The binder covers a surface of a chalcone isomerase domain-containing protein from Pseudomonadaceae where a stretch of strand and loop displays a tyrosine, two leucines and a valine. Nearby helices and loops add charged and polar groups, including aspartates and arginines.

Target sequence: MKPLALFMTLILALPATASPSSLTLFGEGTASYLLVRVYDARLYAPAQTPVDRLLDQHTPRRLSLEYRVAIDRADIETAAWRTLERQHDSTRLAALRPAIDQLHGAMQSVQPGDRYLLEYQGDGTLELYFNEQPVIRLQNPELAEVYFGIWLGEPPLSPRLRAQLIGRR

The starting design is a helical minibinder of 75 residues: NEEMERNRERYRRYLRILFMSGDPDLEKFEDAEAEDLSEEDKEEIRDLIRDVLKANGIEEKDIDAFLEFLIFDQQ

The two are predicted to dock like this:
Amino acid sequence: MKPLALFMTLILALPATASPSSLTLFGEGTASYLLVRVYDARLYAPAQTPVDRLLDQHTPRRLSLEYRVAIDRADIETAAWRTLERQHDSTRLAALRPAIDQLHGAMQSVQPGDRYLLEYQGDGTLELYFNEQPVIRLQNPELAEVYFGIWLGEPPLSPRLRAQLIGRR
Amino acid sequence: NEEMERNRERYRRYLRILFMSGDPDLEKFEDAEAEDLSEEDKEEIRDLIRDVLKANGIEEKDIDAFLEFLIFDQQ
């Protein structure tokens, strides 16, 4: 075995780990508010991702939300901020506020059947889609960790939904 | 139909009233599913919703319709 051949093999193996190991359905559930089902959520991630690595800045992931009820954008933002303020201190949130405001500014009010898709590429790229249309793209791995943390962090928006998304029912 | 559209807009307003109320007794049920609640809990939730909506000027007949919507649309 030649040192150069081993080095070349290692390099090629690293890019191959980035090939389309497709994101697979990791878990799915329904978000509710006072017995009203608000949206269906589906989390996609690489199939063998450990749960404690789902928010890792190198872990690609996708969260799809399909709304069952109409909600104003302002109320979506309020629910997000309420959760973020429970999860993080004010200094961290103040540092992220411009990026969070940028993401929220790309959002719209939803009607039943509308879909949001939040996608993190694992390389710092965070994208939001509304009904399959890209509405914003940001290079911010910390925002991707924090914003997916609304559903997957501690304490999450909904502990029941988090359990469903990570496959623990 | 036109009645269903009016109800969707109305119920969106009611959900916002409930969410913005910040009622601590409602907050303990925010994440609940009907399958996980006792009948006593479900009645408590209904009474809490009624109290908040009534305090916000919603008429009893409209509150009653909304509470029935909560039961039938959870399938």
């Amino acid at each position: 075995m030649k040192p150069l051949a081993l080095f070349m093999t290692l390099i090629l193996a690293l890019p191959a780990t980035a090939s389309p190991s497709s994101l697979t359905l990791f878990g799915e559930g329904t978000a509710s508010y006072l017995l009203v089902r608000v949206y269906d959520a589906r989390l996609y991630a690489p199939a063998q991702t450990p749960v404690d690595r789902l928010l890792d800045q190198h872990t690609p992931r996708r969260l799809s939300l399909e709304y069952r009820v109409a909600i104003d954008r302002a109320d979506i933002e309020t629910a997000a901020w309420r959760t973020l303020e429970r999860q993080h201190d004010s200094t961290r949130l103040a540092a992220l506020r411009p990026a969070i405001d940028q993401l929220h500014g790309a959002m719209q009010s939803v009607q039943p059947g509308d879909r949001y898709l939040l996608e993190y590429q694992g390389d710092g790229t965070l994208e939001l889609y509304f009904n399959e249309q890209p509405v914003i793209r940001l290079q911010n791995p910390e925002l991707a960790e924090v914003y997916f943390g609304i559903w997957l962090g501690e304490p999450p928006l909904s502990p029941r939904l988090r359990a469903q998304l990570i496959g623990r029912r | 139909n036109e009645e269903m559209e009016r109800n969707r807009e109305r119920y969106r307003r009611y959900l916002r009233i409930l969410f913005m109320s910040g009622d601590p007794d409602l907050e303990k049920f925010e994440d609940a599913e009907a399958e996980d609640l006792s009948e006593e809990d479900k009645e408590e939730i209904r009474d809490l919703i009624r109290d908040v909506l009534k305090a916000n000027g919603i008429e009893e007949k409209d509150i009653d319709a909304f509470l029935e919507f909560l039961i039938f649309d959870q399938q």

All structures and effects on binding described here come from computed models of the complex, and none is measured. Each mutant is made from the running best, initially the starting design, and compared with it.

Problem: What happens when R16L and L18M are made together in the binder's first helix?

Solution: The pair is expected to hurt badly and is dropped. In the starting design, binder Arg16 forms a salt bridge with target Asp75, while binder Leu18 rests against target Leu34 and hydrogen-bonds through its backbone to target Tyr33. The mutant cannot be placed reliably on the target. Losing the charge pair is a plausible cause, but this mutant does not separate the two changes.

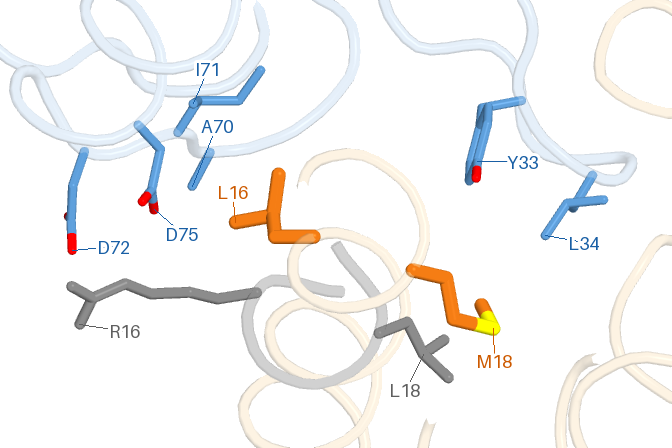
R16L and L18M, with old side chains in gray, new ones in orange and target residues, including Tyr33, Leu34 and Asp75, in blue. These views use one predicted model apiece and draw its polar contacts as dashes; only those that persist from model to model count as bonds in the text.

Problem: How does the design respond to F19W in the first helix, with Q74N near the C terminus?

Solution: The predicted effect is positive, and both changes enter the running best. Binder Trp19 keeps the phenylalanine's contacts with target Tyr33, Thr78, Ala79 and Arg82, and also reaches Asp75. Binder Asn74 retains a hydrogen bond to the backbone of target Leu35, shifts its packing from Leu35 to Val36, and loses a bond to target Arg37. The larger indole ring may fill its site better, though either change could be responsible.

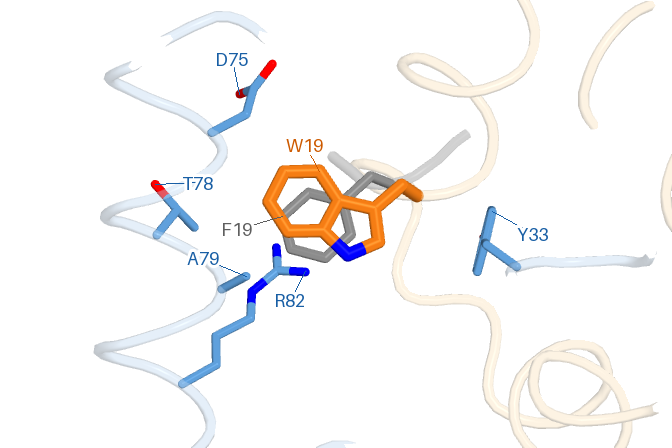
F19W beside target Tyr33, Asp75, Thr78, Ala79 and Arg82.

Problem: What follows from F29D in the second helix and D31S in the loop after it?

Solution: The predicted effect is strongly negative, so neither is kept. Binder Phe29 only grazes target Leu34, whereas binder Asp31 hydrogen-bonds to target Ser158 and the backbone of Arg160. The mutant has no dependable modelled position. Serine may be too short to preserve those bonds, or a charge in place of the aromatic ring may disturb the binder's fold.

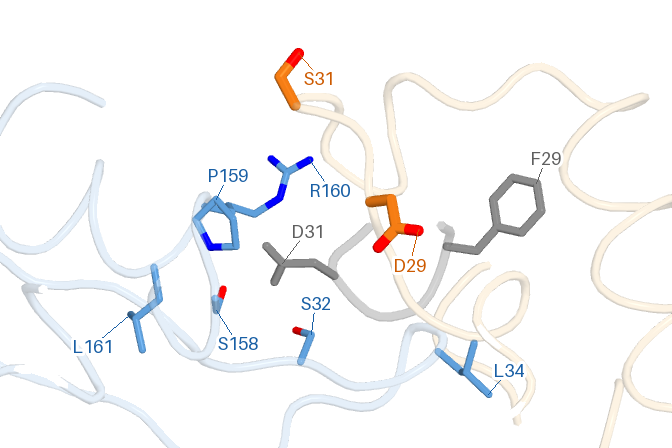
F29D and D31S laid onto the earlier design's pose, near target Leu34, Ser158 and Arg160.

Problem: What do L15M in the first helix and E30A in the second do together?

Solution: They are expected to help, and both carry forward. Binder Met15 lies against target Tyr33 and Val36, as the leucine does. Binder Ala30 preserves the glutamate's contact with target Tyr33 and its backbone-to-backbone hydrogen bond with Leu34. Elsewhere, binder Trp19 loses its backbone bond to target Tyr33, and binder Glu33 loses its links to target Ser32 and Arg37. These contacts do not explain the gain, and neither change can claim it alone.

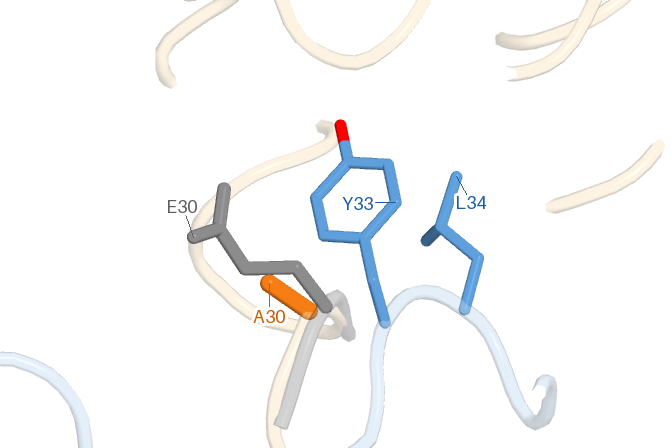
E30A next to target Tyr33 and Leu34.

Problem: What does the first-helix change R16L do by itself?

Solution: It is expected to hurt greatly, and the arginine stays. Binder Leu16 still touches target Asp75 but cannot form the salt bridge. Contact alone therefore seems insufficient here: a positive side chain complements the carboxylate, while a hydrocarbon may shield it from water and offer nothing in return.

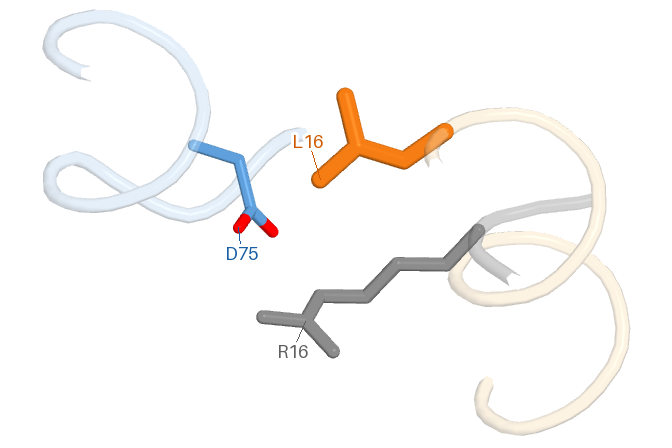
R16L beside target Asp75.

Problem: How does a mutant fare with L18S in the first helix and L37A in the loop before the third?

Solution: The predicted effect is large and negative, and both leucines remain. Binder Leu18 and Leu37 normally meet target Leu34 and Leu35, respectively. With both shortened, no trustworthy arrangement of the complex emerges. The target's leucines probably lose hydrophobic cover, although each change's share is unknown.

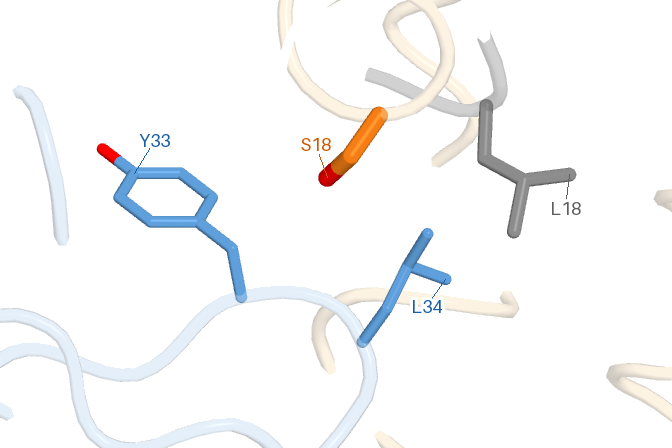
L18S with target Tyr33 and Leu34.

Problem: What comes of M15I, which exchanges one hydrophobic side chain for another in the first helix?

Solution: This change is expected to hurt and is set aside. Binder Met15 touches both Tyr33 and Val36 of the target, but isoleucine touches only Val36. Since leucine can also reach both, the likely difficulty is shape: isoleucine branches next to the backbone and places its bulk differently.

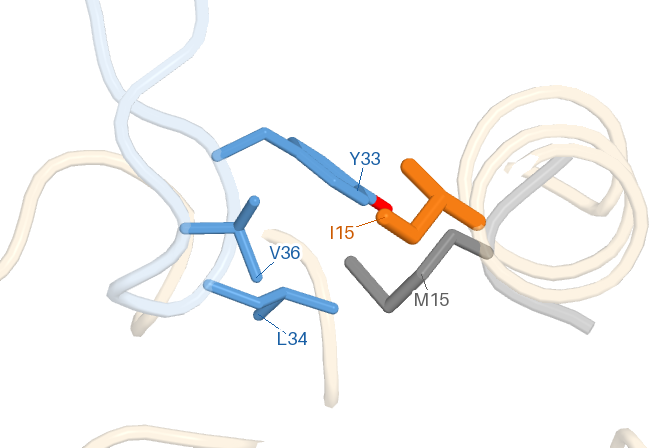
M15I near target Tyr33, Leu34 and Val36.

Problem: What is the effect of E27Q, which removes a charge from the second helix?

Solution: The predicted effect is sharply negative, so the glutamate is retained. Binder Glu27 only brushes target Tyr33, and glutamine makes similarly faint contact with target Tyr33 and Leu157. Farther away, binder Arg12 loses its hydrogen bond to the backbone of target Ala70. The local contacts leave so large a drop unexplained. Charge may matter, given that Glu27 pairs with target Arg82 in the starting design.

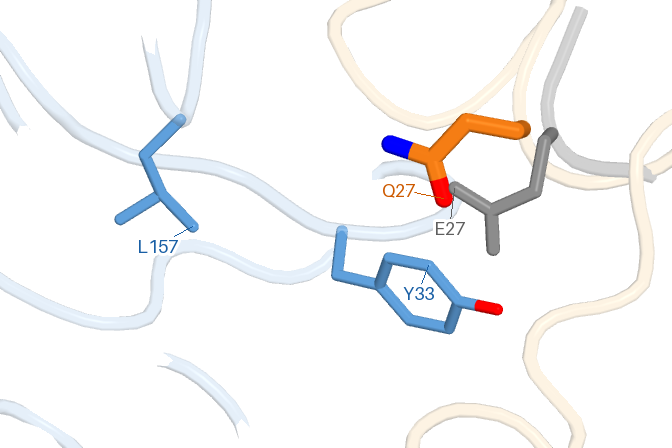
E27Q alongside target Tyr33 and Leu157.

Problem: How does E33D, in the loop after the second helix, affect the design?

Solution: The shorter side chain is expected to hurt and is not adopted. Binder Asp33 keeps the glutamate's packing and salt bridge with target Arg160. Meanwhile, binder Ile45 gains contact with target Leu35, and binder Arg12 loses both its packing and its hydrogen bond with target Ala70. Holding the bridge with less reach may shift the binder at a cost elsewhere.

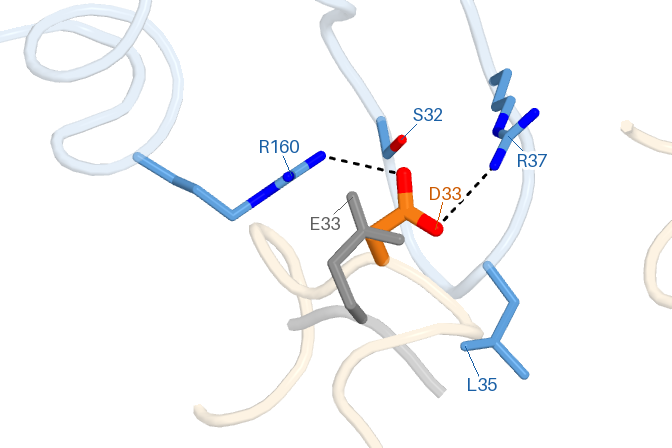
E33D among target Ser32, Leu35, Arg37 and Arg160.

Problem: What does A30V do in the second helix?

Solution: Valine is expected to hurt severely, and alanine stays. Binder Ala30 sits against target Tyr33, where the chains come close enough for a backbone hydrogen bond with target Leu34. The mutant yields no convincing placement. Because both alanine and the longer glutamate support that bond, valine's branching near the backbone, or its weaker preference for helices, is a likelier cause than size alone.

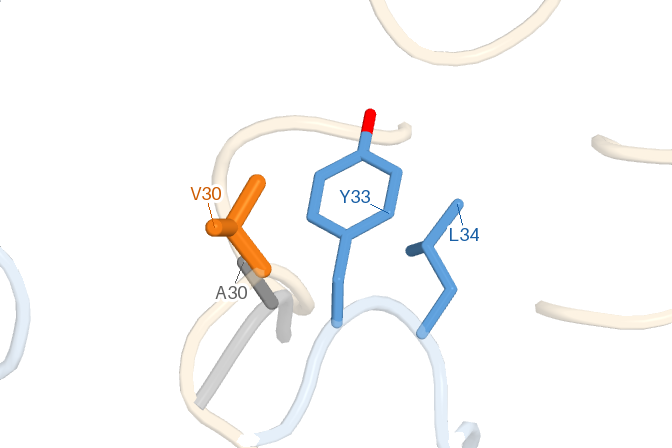
A30V beside target Tyr33 and Leu34.

Problem: What happens with D31H, just beyond the second helix?

Solution: A strongly negative effect is predicted, and the change is discarded. Binder Asp31 hydrogen-bonds to target Ser158 and the backbone of Arg160. Histidine instead bonds to the backbone of target Leu157 and leans on Ser158 and Pro159. Binder Glu33 also loses its salt bridge with target Arg160, and binder Leu18 its backbone bond to target Tyr33. A small carboxylate probably suits this spot at the start of a target helix, where backbone amides are commonly free to donate hydrogen bonds.

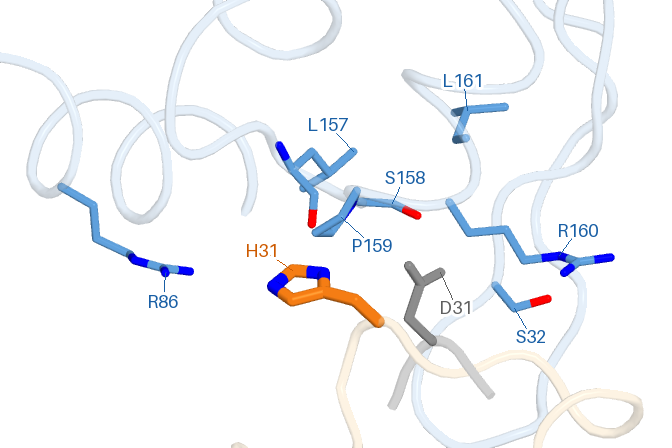
D31H with target Leu157, Ser158, Pro159 and Arg160.

Problem: How does G22Q, in the loop between the first two helices, turn out?

Solution: It is expected to help and joins the running best. Binder Gly22 has no consistent contact with the target, whereas Gln22 lies against target Arg82. The added side chain seems to extend the interface while remaining polar enough for a charged neighbor.

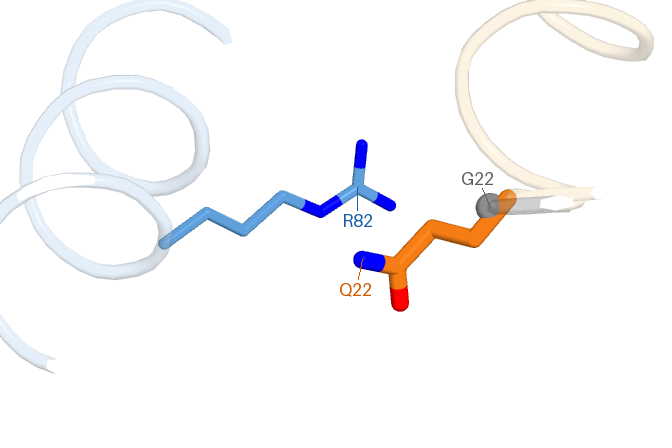
G22Q next to target Arg82.

Problem: What results from E43A in the third helix?

Solution: The predicted effect is about neutral, and the running best keeps its glutamate. Neither Glu43 nor Ala43 of the binder makes lasting contact with the target, which fits a position that contributes little to the interface.

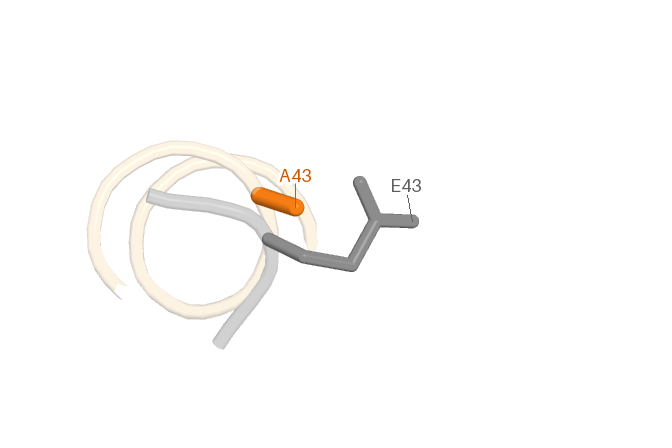
E43A, with no target residue close enough to be drawn.

Problem: What does F29G do to the design from its place in the second helix?

Solution: It is expected to hurt a great deal and is left behind. Binder position 29 has only marginal contact with target Leu34 as either residue, and binder Ile49 even gains contact with that leucine. The interface thus offers no clear explanation. Removing a large ring and adding a flexible glycine may weaken the helix that presents binder Ala30 to the target.

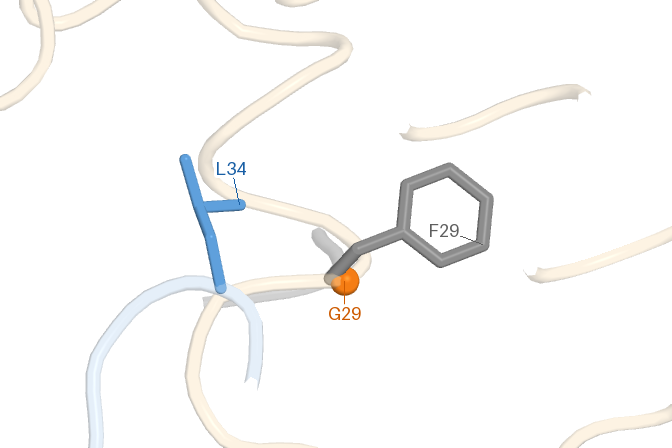
F29G near target Leu34.

Problem: How does the design respond to I71F in the fourth helix?

Solution: The predicted effect is positive, and the change is kept. Binder Ile71 makes no regular contact with the target, but Phe71 reaches target Leu35. Binder Trp19 and Glu27 also pick up packing against target Arg82 and Tyr33, respectively, and binder Asn74 regains its bond to the backbone of target Leu35. The longer aromatic side chain plausibly covers more hydrophobic surface and helps the other contacts settle.

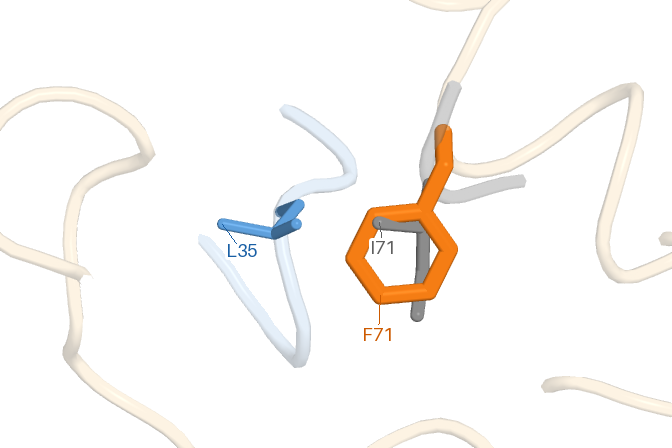
I71F beside target Leu35.

The overall best design carries L15M, F19W, G22Q, E30A, I71F and Q74N. It is predicted to bind far better than the starting design, and its interface is modelled with confidence.

Final sequence: NEEMERNRERYRRYMRILWMSQDPDLEKFADAEAEDLSEEDKEEIRDLIRDVLKANGIEEKDIDAFLEFLFFDNQ

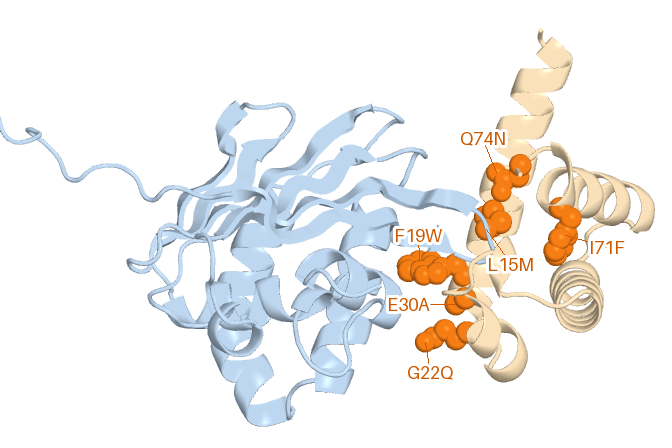
The whole final complex, with the target in pale blue, the binder in pale orange and side chains that differ from the start as orange spheres.

The predictions favor a binder that surrounds target Tyr33, Leu34, Leu35 and Val36 with hydrophobic side chains, here binder Met15, Leu18, Leu26, Leu37 and Phe71. A large aromatic residue at binder position 19 spans from target Tyr33 to the helix bearing Arg82, and alanine fits position 30, where the backbones meet.

Around that patch, they favor matched polar partners: binder Arg12 and Arg16 for target Asp72 and Asp75, binder Asp31 and Glu33 for the target's Ser158 to Arg160 segment, and binder Gln22 against target Arg82. Binder Glu27 and Phe29 appear worth keeping even when their contacts look slight. Within the binder, the predictions argue against branching next to the backbone at positions 15 and 30, removing the charges at 16, 27 or 31, shortening Glu33, and trimming Leu18 and Leu37 together.